# Tuning a nanobody against a Roseitalea DUF2285 protein

The target is a DUF2285 domain-containing protein from Roseitalea, possibly one domain of it. The site is a mostly helical surface that mixes hydrophobic and charged side chains.

Target sequence: MRAYRDLAPTDEMLTGYDRRCFKLYIMLIDADDAGVPWDDSYPHLFDEPIGAHRQQAERRHRSHLHRARWMTAAGYRQLL

Starting nanobody (VHH): QVQLQESGGGLVQPGGSLRLSCAASGDTFRIAGIGWYRQSPGKQRELVATITRGGTTIHVYSVKGRFTISRENAKNAWYLQMNSLKPEDTGVYYCHAWLFRAPDSWGQGTQVTVSS

Computed backbone of the complex, before any changes:
């Protein structure tokens, strides 16, 4: 059973799922800022091997990283 | 293990400002990000702001541009600048570290009281 959805939320407000994913979002941003390739970080971050489902894993990673970055943009607007 | 030490809390009048500091020691290489949380009496601890190792901020709806999180020039120290303080900002403020492959770490908290 996977702990994470195939795609992160696209809601305009933080969801319950987002709140459960806060640590994941921080780790995704940290790895991406450090230039770590997604497939090097994915098994550790999502606690799931890539295996035969590489396209699905890449999509899951990209979706959740995009959501994490959205939080920085939304927060930036709120802080100003 | 990572140890976090907050400072800078105190009593301030409404409209005033405070700067909270958080210093980290120990296995600081594990710190992927630092957050500030606050807890008012009778309420749950809530996230105020988070900053990643690389300087990216992540915000939730809890403060309307009055608080700014920052990091001191590649050191293991972080700040929460609190401006235009209101009585409802009163509470204990905790520094929190998101740690790679380890349980998160918390500071002991510092009291902020906004009162006439």
């Amino acid at each position: 059973m996977r702990a994470y959805r195939d795609l992160a939320p696209t809601d305009e407000m933080l969801t319950g799922y987002d709140r459960r994913c806060f640590k994941l979002y921080i780790m995704l941003i940290d790895a991406d800022d450090a230039g770590v390739p997604w497939d090097d970080s994915y098994p550790h971050l999502f606690d799931e091997p890539i295996g035969a489902h590489r396209q699905q894993a890449e999509r899951r990673h990209r979706s959740h990283l995009h959501r994490a970055r959205w939080m920085t943009a939304a927060g930036y607007r709120q802080l100003l | 293990q990572v140890q976090l030490q907050e400072s800078g809390g105190g009593l301030v009048q409404p409209g005033g400002s405070l700067r909270l500091s958080c210093a980290a020691s120990g296995d600081t290489f594990r710190i992927a990000g630092i957050g500030w949380y606050r807890q008012s009496p009778g309420k749950q601890r809530e996230l105020v702001a988070t900053i990643t190792r690389g300087g990216t901020t992540i915000h939730v709806y809890s403060v309307k541009g009055r608080f700014t999180i920052s990091r001191e020039n590649a050191k293991n120290a972080w700040y929460l600048q609190m401006n235009s303080l209101k009585p409802e900002d009163t509470g204990v403020y905790y520094c929190h570290a998101w740690l790679f492959r380890a349980p998160d770490s918390w500071g002991q908290g510092t009291q902020v009281t906004v009162s006439s």

Residues are numbered sequentially along each chain, not by an antibody scheme, and CDR1 to CDR3 are the binder's variable loops. All structures and binding outcomes here are computed, not measured. Each mutant is built on, and compared with, the best design so far, called the template.

## 1. Positions 33 and 100

The binder takes alanine in place of Gly33, which grazes target Ile26, and arginine in place of Phe100, which rests on target Met27. Provided both are present, its hold is predicted to tighten greatly, and this mutant becomes the template.

Ala33 still only grazes Ile26. Arg100 forms a salt bridge with target Asp30, while binder Arg53 loses its own and binder Thr52 leaves target Ile29. The new charge pair may help, but this mutant cannot separate the two changes.

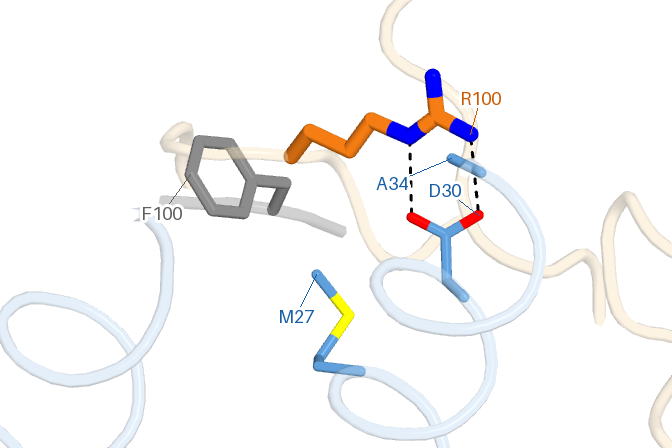
Arginine (orange, new) in place of Phe100 (gray, old), with target Met27, Asp30 and Ala34 in blue. Throughout, dashed lines are the polar contacts of just the one model drawn; the text goes by what most predictions agree on, which may be fewer bonds.

## 2. Positions 100 and 102

Phenylalanine returns in place of Arg100, the partner of target Asp30, with serine in place of Ala102, which has no stable contact. In the modelled complex, the pair is strongly affinity-reducing.

Phe100 settles on target Met27, Ser102 finds no steady partner, and binder Arg53 regains Asp30. Its salt bridge seems a poor substitute for that of Arg100, though the serine may share the blame.

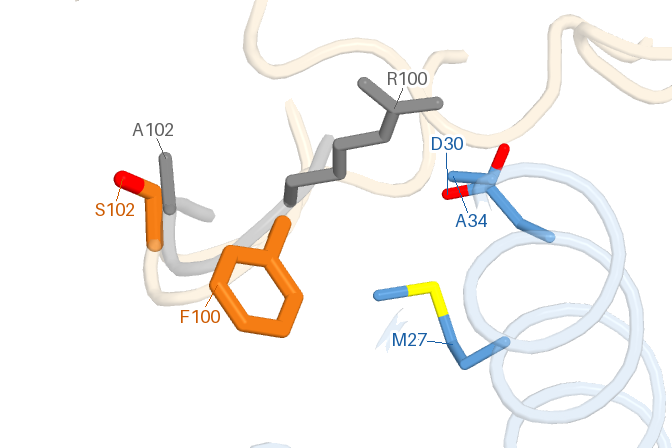
Phenylalanine in place of Arg100 and serine in place of Ala102, with target Met27, Asp30 and Ala34.

## 3. Positions 99 and 101

CDR3 takes glycine in place of Leu99, which brushes target Met27, and tryptophan in place of Arg101, which lies against target His44 and hydrogen-bonds to it. In this binder, the changes are predicted to reduce binding sharply.

Gly99 skims target Lys23 and Met27, and Trp101 meets His44 without the hydrogen bond. Glycine may slacken the loop, or tryptophan may be too bulky.

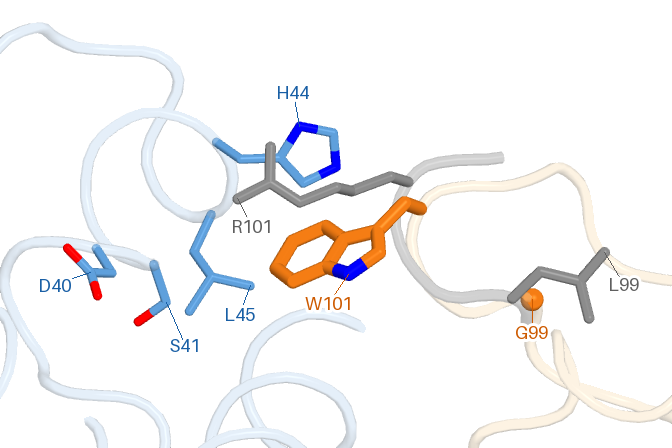
Tryptophan in place of Arg101 and glycine in place of Leu99, with target Asp40, Ser41, His44 and Leu45.

## 4. Positions 32 and 50

Aspartate goes in place of Ala32, which sits against target Met27 and Asp30, and arginine in place of Thr50, which grazes target Phe22. The computed effect on binding, judged against the template, is a large reduction.

No reliable binding geometry emerges. Plausibly, Asp30 repels the new aspartate, or a long, charged arginine suits the surroundings of Phe22 poorly.

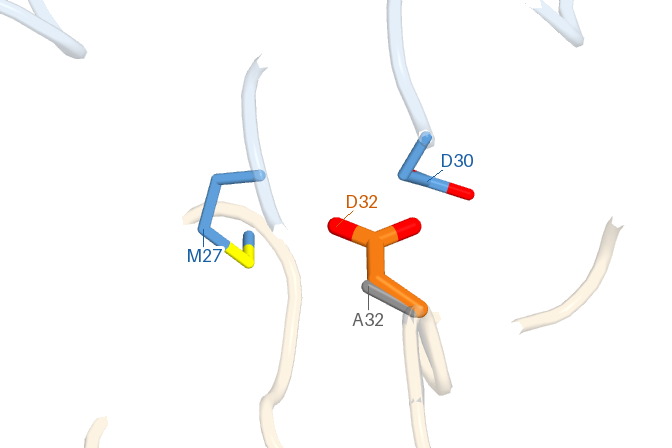
Aspartate in place of Ala32, overlaid on the template's pose, with target Met27 and Asp30.

## 5. Positions 32 and 54

This mutant has proline in place of Ala32, beside target Met27 and Asp30, and histidine in place of Gly54, which skims target Asp33. With both present, the binder's hold is expected to loosen greatly.

Its position on the target is uncertain. Either change could distort a loop, since proline restricts the backbone and glycine allows turns that other residues resist.

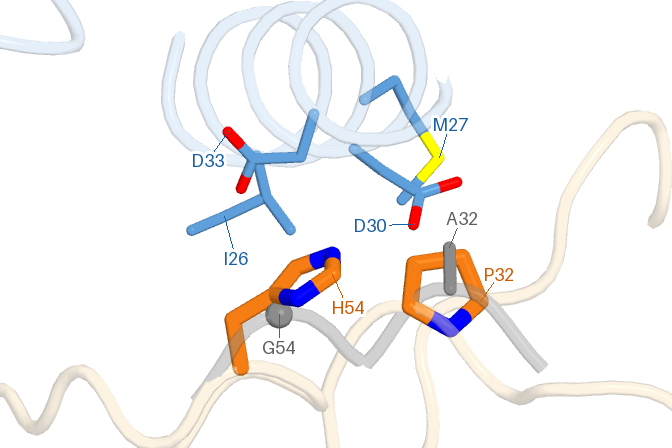
Proline in place of Ala32 and histidine in place of Gly54, with target Ile26, Met27, Asp30 and Asp33.

## 6. Position 101

Glycine goes in place of Arg101, which leans on and hydrogen-bonds to target His44. The change is predicted to be affinity-reducing.

Gly101 hardly reaches His44, which suggests that a side chain covering this histidine is worth having.

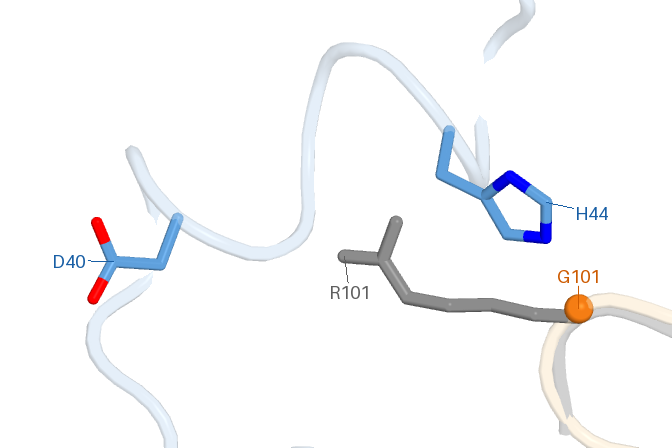
Glycine in place of Arg101, with target Asp40 and His44.

## 7. Positions 32 and 101

The binder takes phenylalanine in place of Ala32, next to target Met27 and Asp30, and glycine in place of Arg101, the partner of target His44. Together they reduce modelled binding.

Phe32 keeps alanine's contacts and adds target Ile26. Binder Arg53, Val60 and Tyr61 pick up target Asp30, Leu79 and Arg77, respectively. Gly101 has no lasting contact, and the gains apparently fail to make up for that.

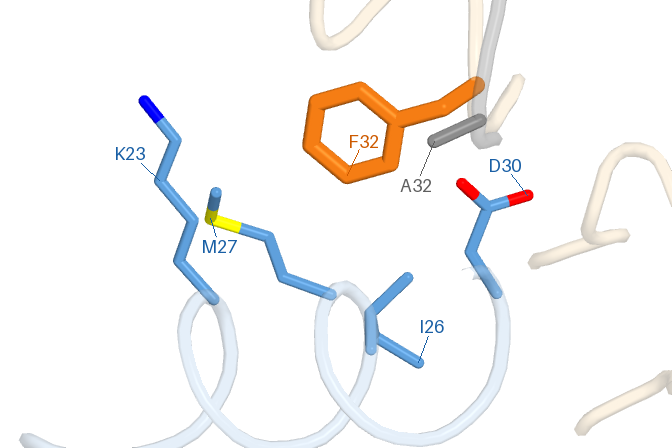
Phenylalanine in place of Ala32, with target Lys23, Ile26, Met27 and Asp30.

## 8. Position 98

Methionine goes in place of Trp98, a CDR3 residue lying against target Phe22, Lys23 and Ile26. The predicted effect on binding is an improvement, and Met98 joins the template.

Methionine keeps those neighbors and adds target Met27, while binder Val60 meets target Leu79. A flexible hydrophobic chain probably follows this helical surface better than a rigid ring system.

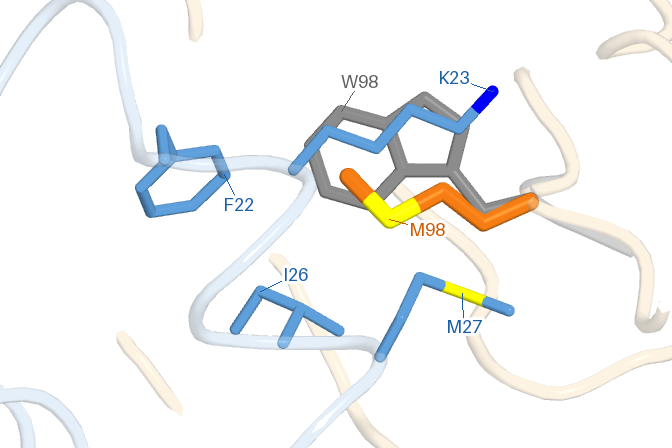
Methionine in place of Trp98, with target Phe22, Lys23, Ile26 and Met27.

## 9. Positions 98 and 104

Tryptophan returns in place of Met98, which covers target Phe22, Lys23, Ile26 and Met27, with serine in place of Asp104, which forms a salt bridge with Lys23. Provided both are present, the predicted hold loosens greatly.

The complex cannot be modelled with confidence. Earlier templates tolerate tryptophan, so suspicion falls mainly on the loss of the negative charge.

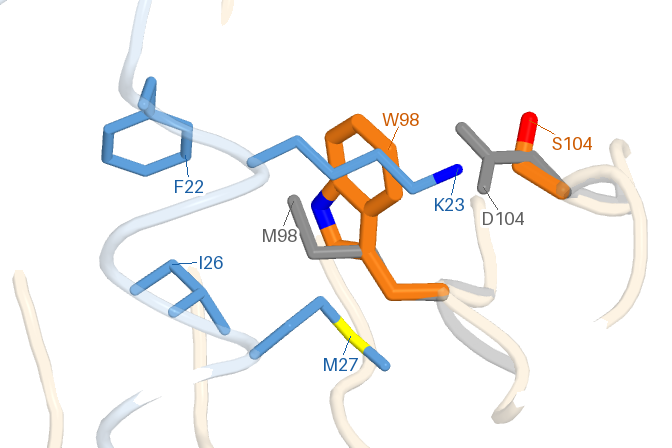
Tryptophan in place of Met98 and serine in place of Asp104, overlaid on the template's pose, with target Phe22, Lys23, Ile26 and Met27.

## 10. Position 104

Proline goes in place of Asp104, the charge partner of target Lys23. In the computed complex, this is a strongly affinity-reducing change.

Pro104 makes no stable contact, and binder Arg101 loses a hydrogen bond that it makes in this template to the backbone of target Asp40. The missing salt bridge is a likely cause, though proline may also bend CDR3.

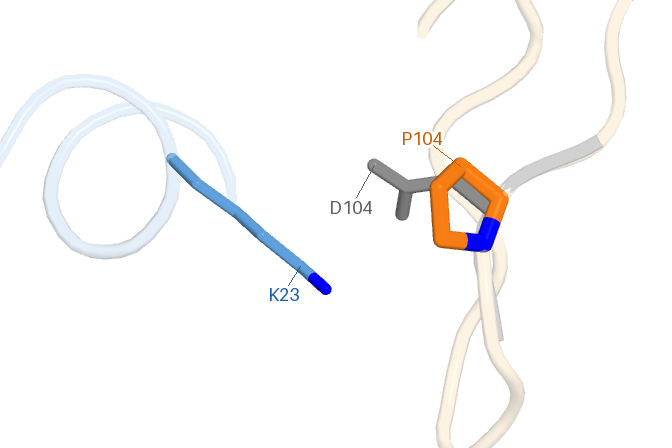
Proline in place of Asp104, with target Lys23.

## 11. Position 101

Tyrosine goes in place of Arg101, which rests on target His44 and hydrogen-bonds to the backbone of target Asp40. In this binder, the change leaves predicted binding about the same, so the template keeps arginine.

Tyr101 retains the His44 contact without the hydrogen bond. Set beside the glycine result, this suggests that covering His44 matters more than the bond or the charge.

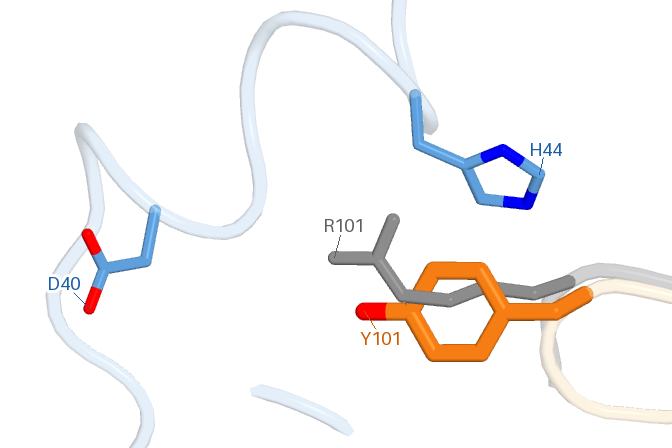
Tyrosine in place of Arg101, with target Asp40 and His44.

## 12. Position 33

Glycine returns in place of Ala33, which lightly touches target Ile26. Judged against the template, the modelled effect on binding is a reduction.

Gly33 touches Ile26 just as lightly, binder Thr50 gains target Phe22, and binder Arg101 loses its bond to target Asp40. Alanine thus contributes in its own right, though the contacts do not clearly explain how. It may steady the CDR1 backbone.

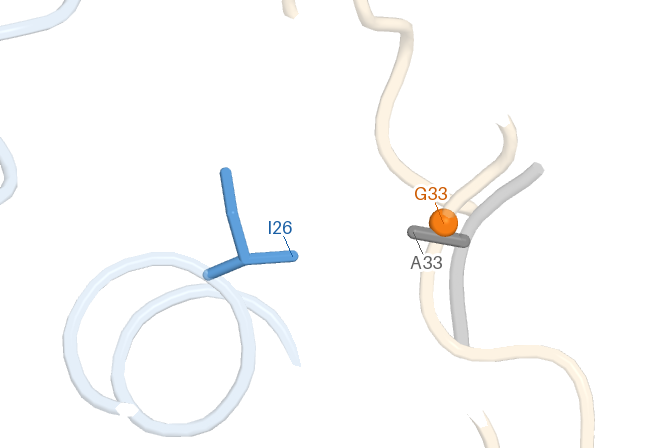
Glycine in place of Ala33, with target Ile26.

## 13. Positions 52 and 104

This mutant has glutamine in place of Thr52, which brushes target Ile26 and Asp33, and glycine in place of Asp104, which pairs with target Lys23. With both present, the hold is predicted to loosen greatly.

There is no dependable model of the contacts. Losing the salt bridge again fits the outcome, leaving glutamine's own effect unknown.

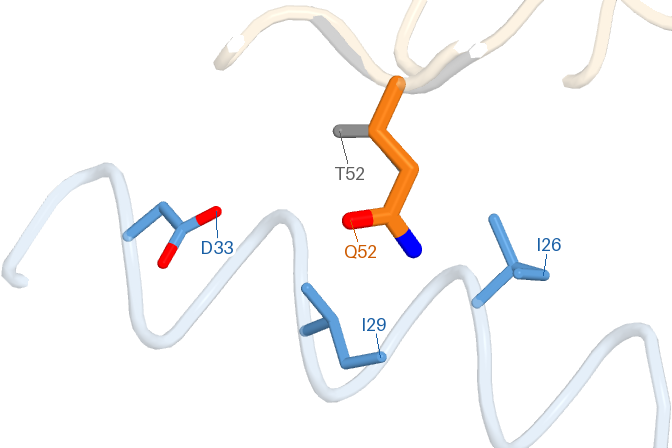
Glutamine in place of Thr52, overlaid on the template's pose, with target Ile26, Ile29 and Asp33.

## 14. Positions 50 and 99

Serine goes in place of Thr50, which grazes target Phe22, and valine in place of Leu99, which grazes target Met27. The combination is computed to be affinity-reducing.

Both smaller residues keep the same faint contacts, so these do not explain the loss.

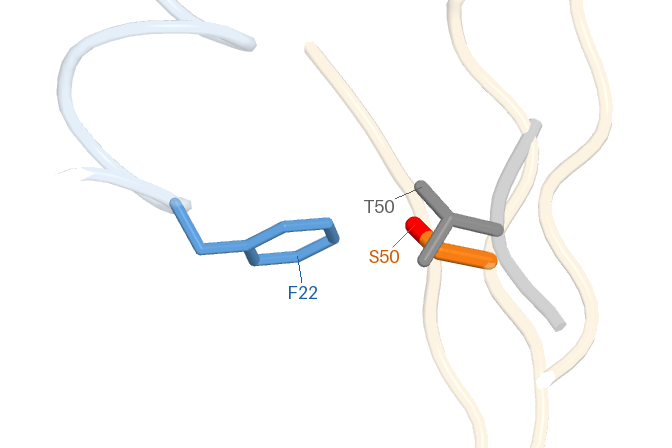
Serine in place of Thr50, with target Phe22.

## 15. Position 33

Valine goes in place of Ala33, at the edge of contact with target Ile26. In this binder, the change is expected to reduce binding sharply.

The binder can no longer be placed reliably. Since glycine also falls short, the position seems to benefit from a methyl group while lacking room for a branched side chain.

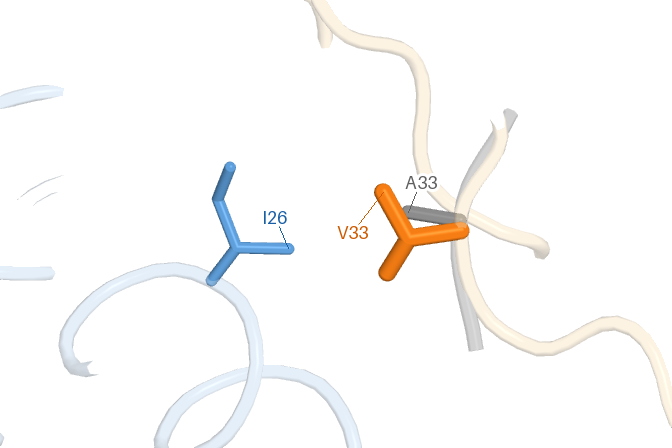
Valine in place of Ala33, with target Ile26.

## 16. Position 100

Histidine goes in place of Arg100, which forms the salt bridge with target Asp30. The predicted effect on binding, relative to the template, is a reduction.

His100 rests on target Met27 and hydrogen-bonds to target Asp30 and His44. Binder Arg53 recovers its bridge to Asp30, while binder Arg101 loses its bond to target Asp40. Pairing charges from position 100 appears more valuable than these replacement contacts.

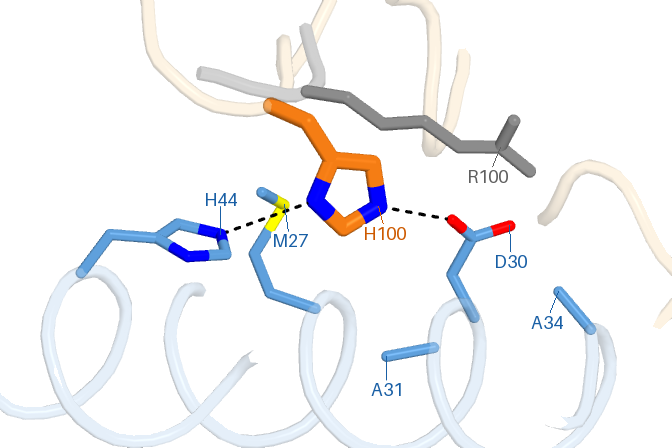
Histidine in place of Arg100, with target Met27, Asp30, Ala31, Ala34 and His44.

## 17. Position 52

CDR2 takes isoleucine in place of Thr52, which only skims target Ile26 and Asp33. Provided isoleucine is present, the hold is predicted to tighten, and this mutant becomes the template.

Ile52 nestles against target Ile26, Ile29 and Asp30. It is branched like threonine but larger and nonpolar, which probably suits the target's isoleucines. The gain comes even though binder Arg101 loses its bond to target Asp40.

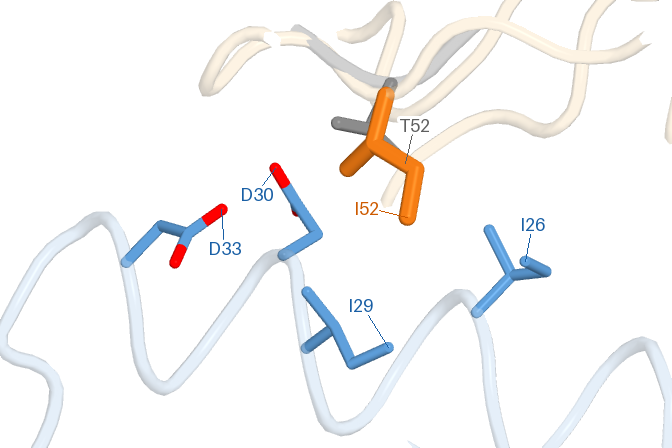
Isoleucine in place of Thr52, with target Ile26, Ile29, Asp30 and Asp33.

## 18. Positions 53 and 104

Leucine goes in place of Arg53, now in only faint contact with target Asp30, and tyrosine in place of Asp104, the partner of target Lys23. The pair is predicted to be strongly affinity-reducing.

No trustworthy arrangement of the complex emerges. Leucine's share is unknown, but every mutant lacking Asp104 fares badly, which points again to its salt bridge.

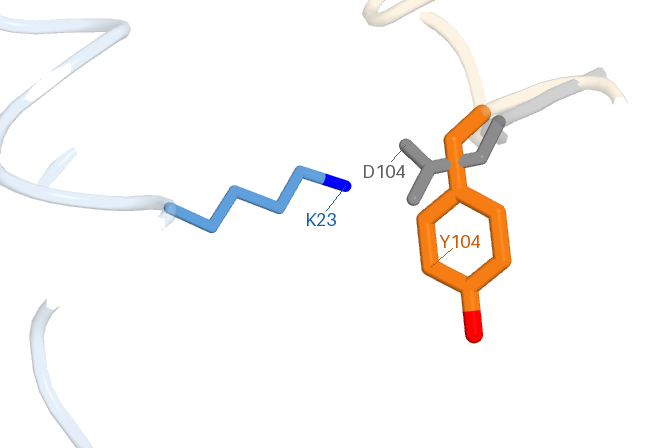
Tyrosine in place of Asp104, overlaid on the template's pose, with target Lys23.

## The resulting design

The best design is mutant 17, with alanine in place of Gly33, isoleucine in place of Thr52, methionine in place of Trp98 and arginine in place of Phe100. Its interface is modelled confidently, and its predicted binding is far better than that of the starting nanobody.

Final sequence: QVQLQESGGGLVQPGGSLRLSCAASGDTFRIAAIGWYRQSPGKQRELVATIIRGGTTIHVYSVKGRFTISRENAKNAWYLQMNSLKPEDTGVYYCHAMLRRAPDSWGQGTQVTVSS

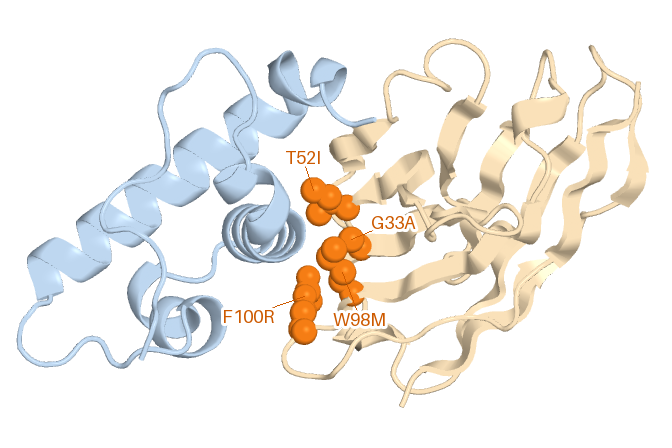
The final complex, with the target pale blue, the binder pale orange and the side chains that differ from the start as orange spheres.

## What this target wants from a binder

The predictions favor a hydrophobic center flanked by salt bridges. Flexible Met98 and branched Ile52 on the binder together cover target Phe22, Ile26, Met27 and Ile29. At one end binder Asp104 pairs with target Lys23, and at the other binder Arg100 pairs with target Asp30.

Around that center, they favor alanine at binder position 33 and a side chain at 101 that reaches target His44, with arginine and tyrosine about equal. Binder Ala32 sits against target Met27 and Asp30, and binder Leu47, Thr56 and Ile58 together cover target Phe22 and Thr72. The nanobody's framework also reaches target Leu79 through Val60 and Tyr61, and target Tyr76 through Lys64, although no mutant tests those positions.

The predictions argue against removing the charge at binder position 100 or 104, putting glycine at 33 or 101, or enlarging 33 to valine. Changes at 32, 50 and 99 also fare poorly, but appear only in pairs, so that warning is less certain. Extra contacts are a weak guide when they come at the cost of an interaction the template already uses.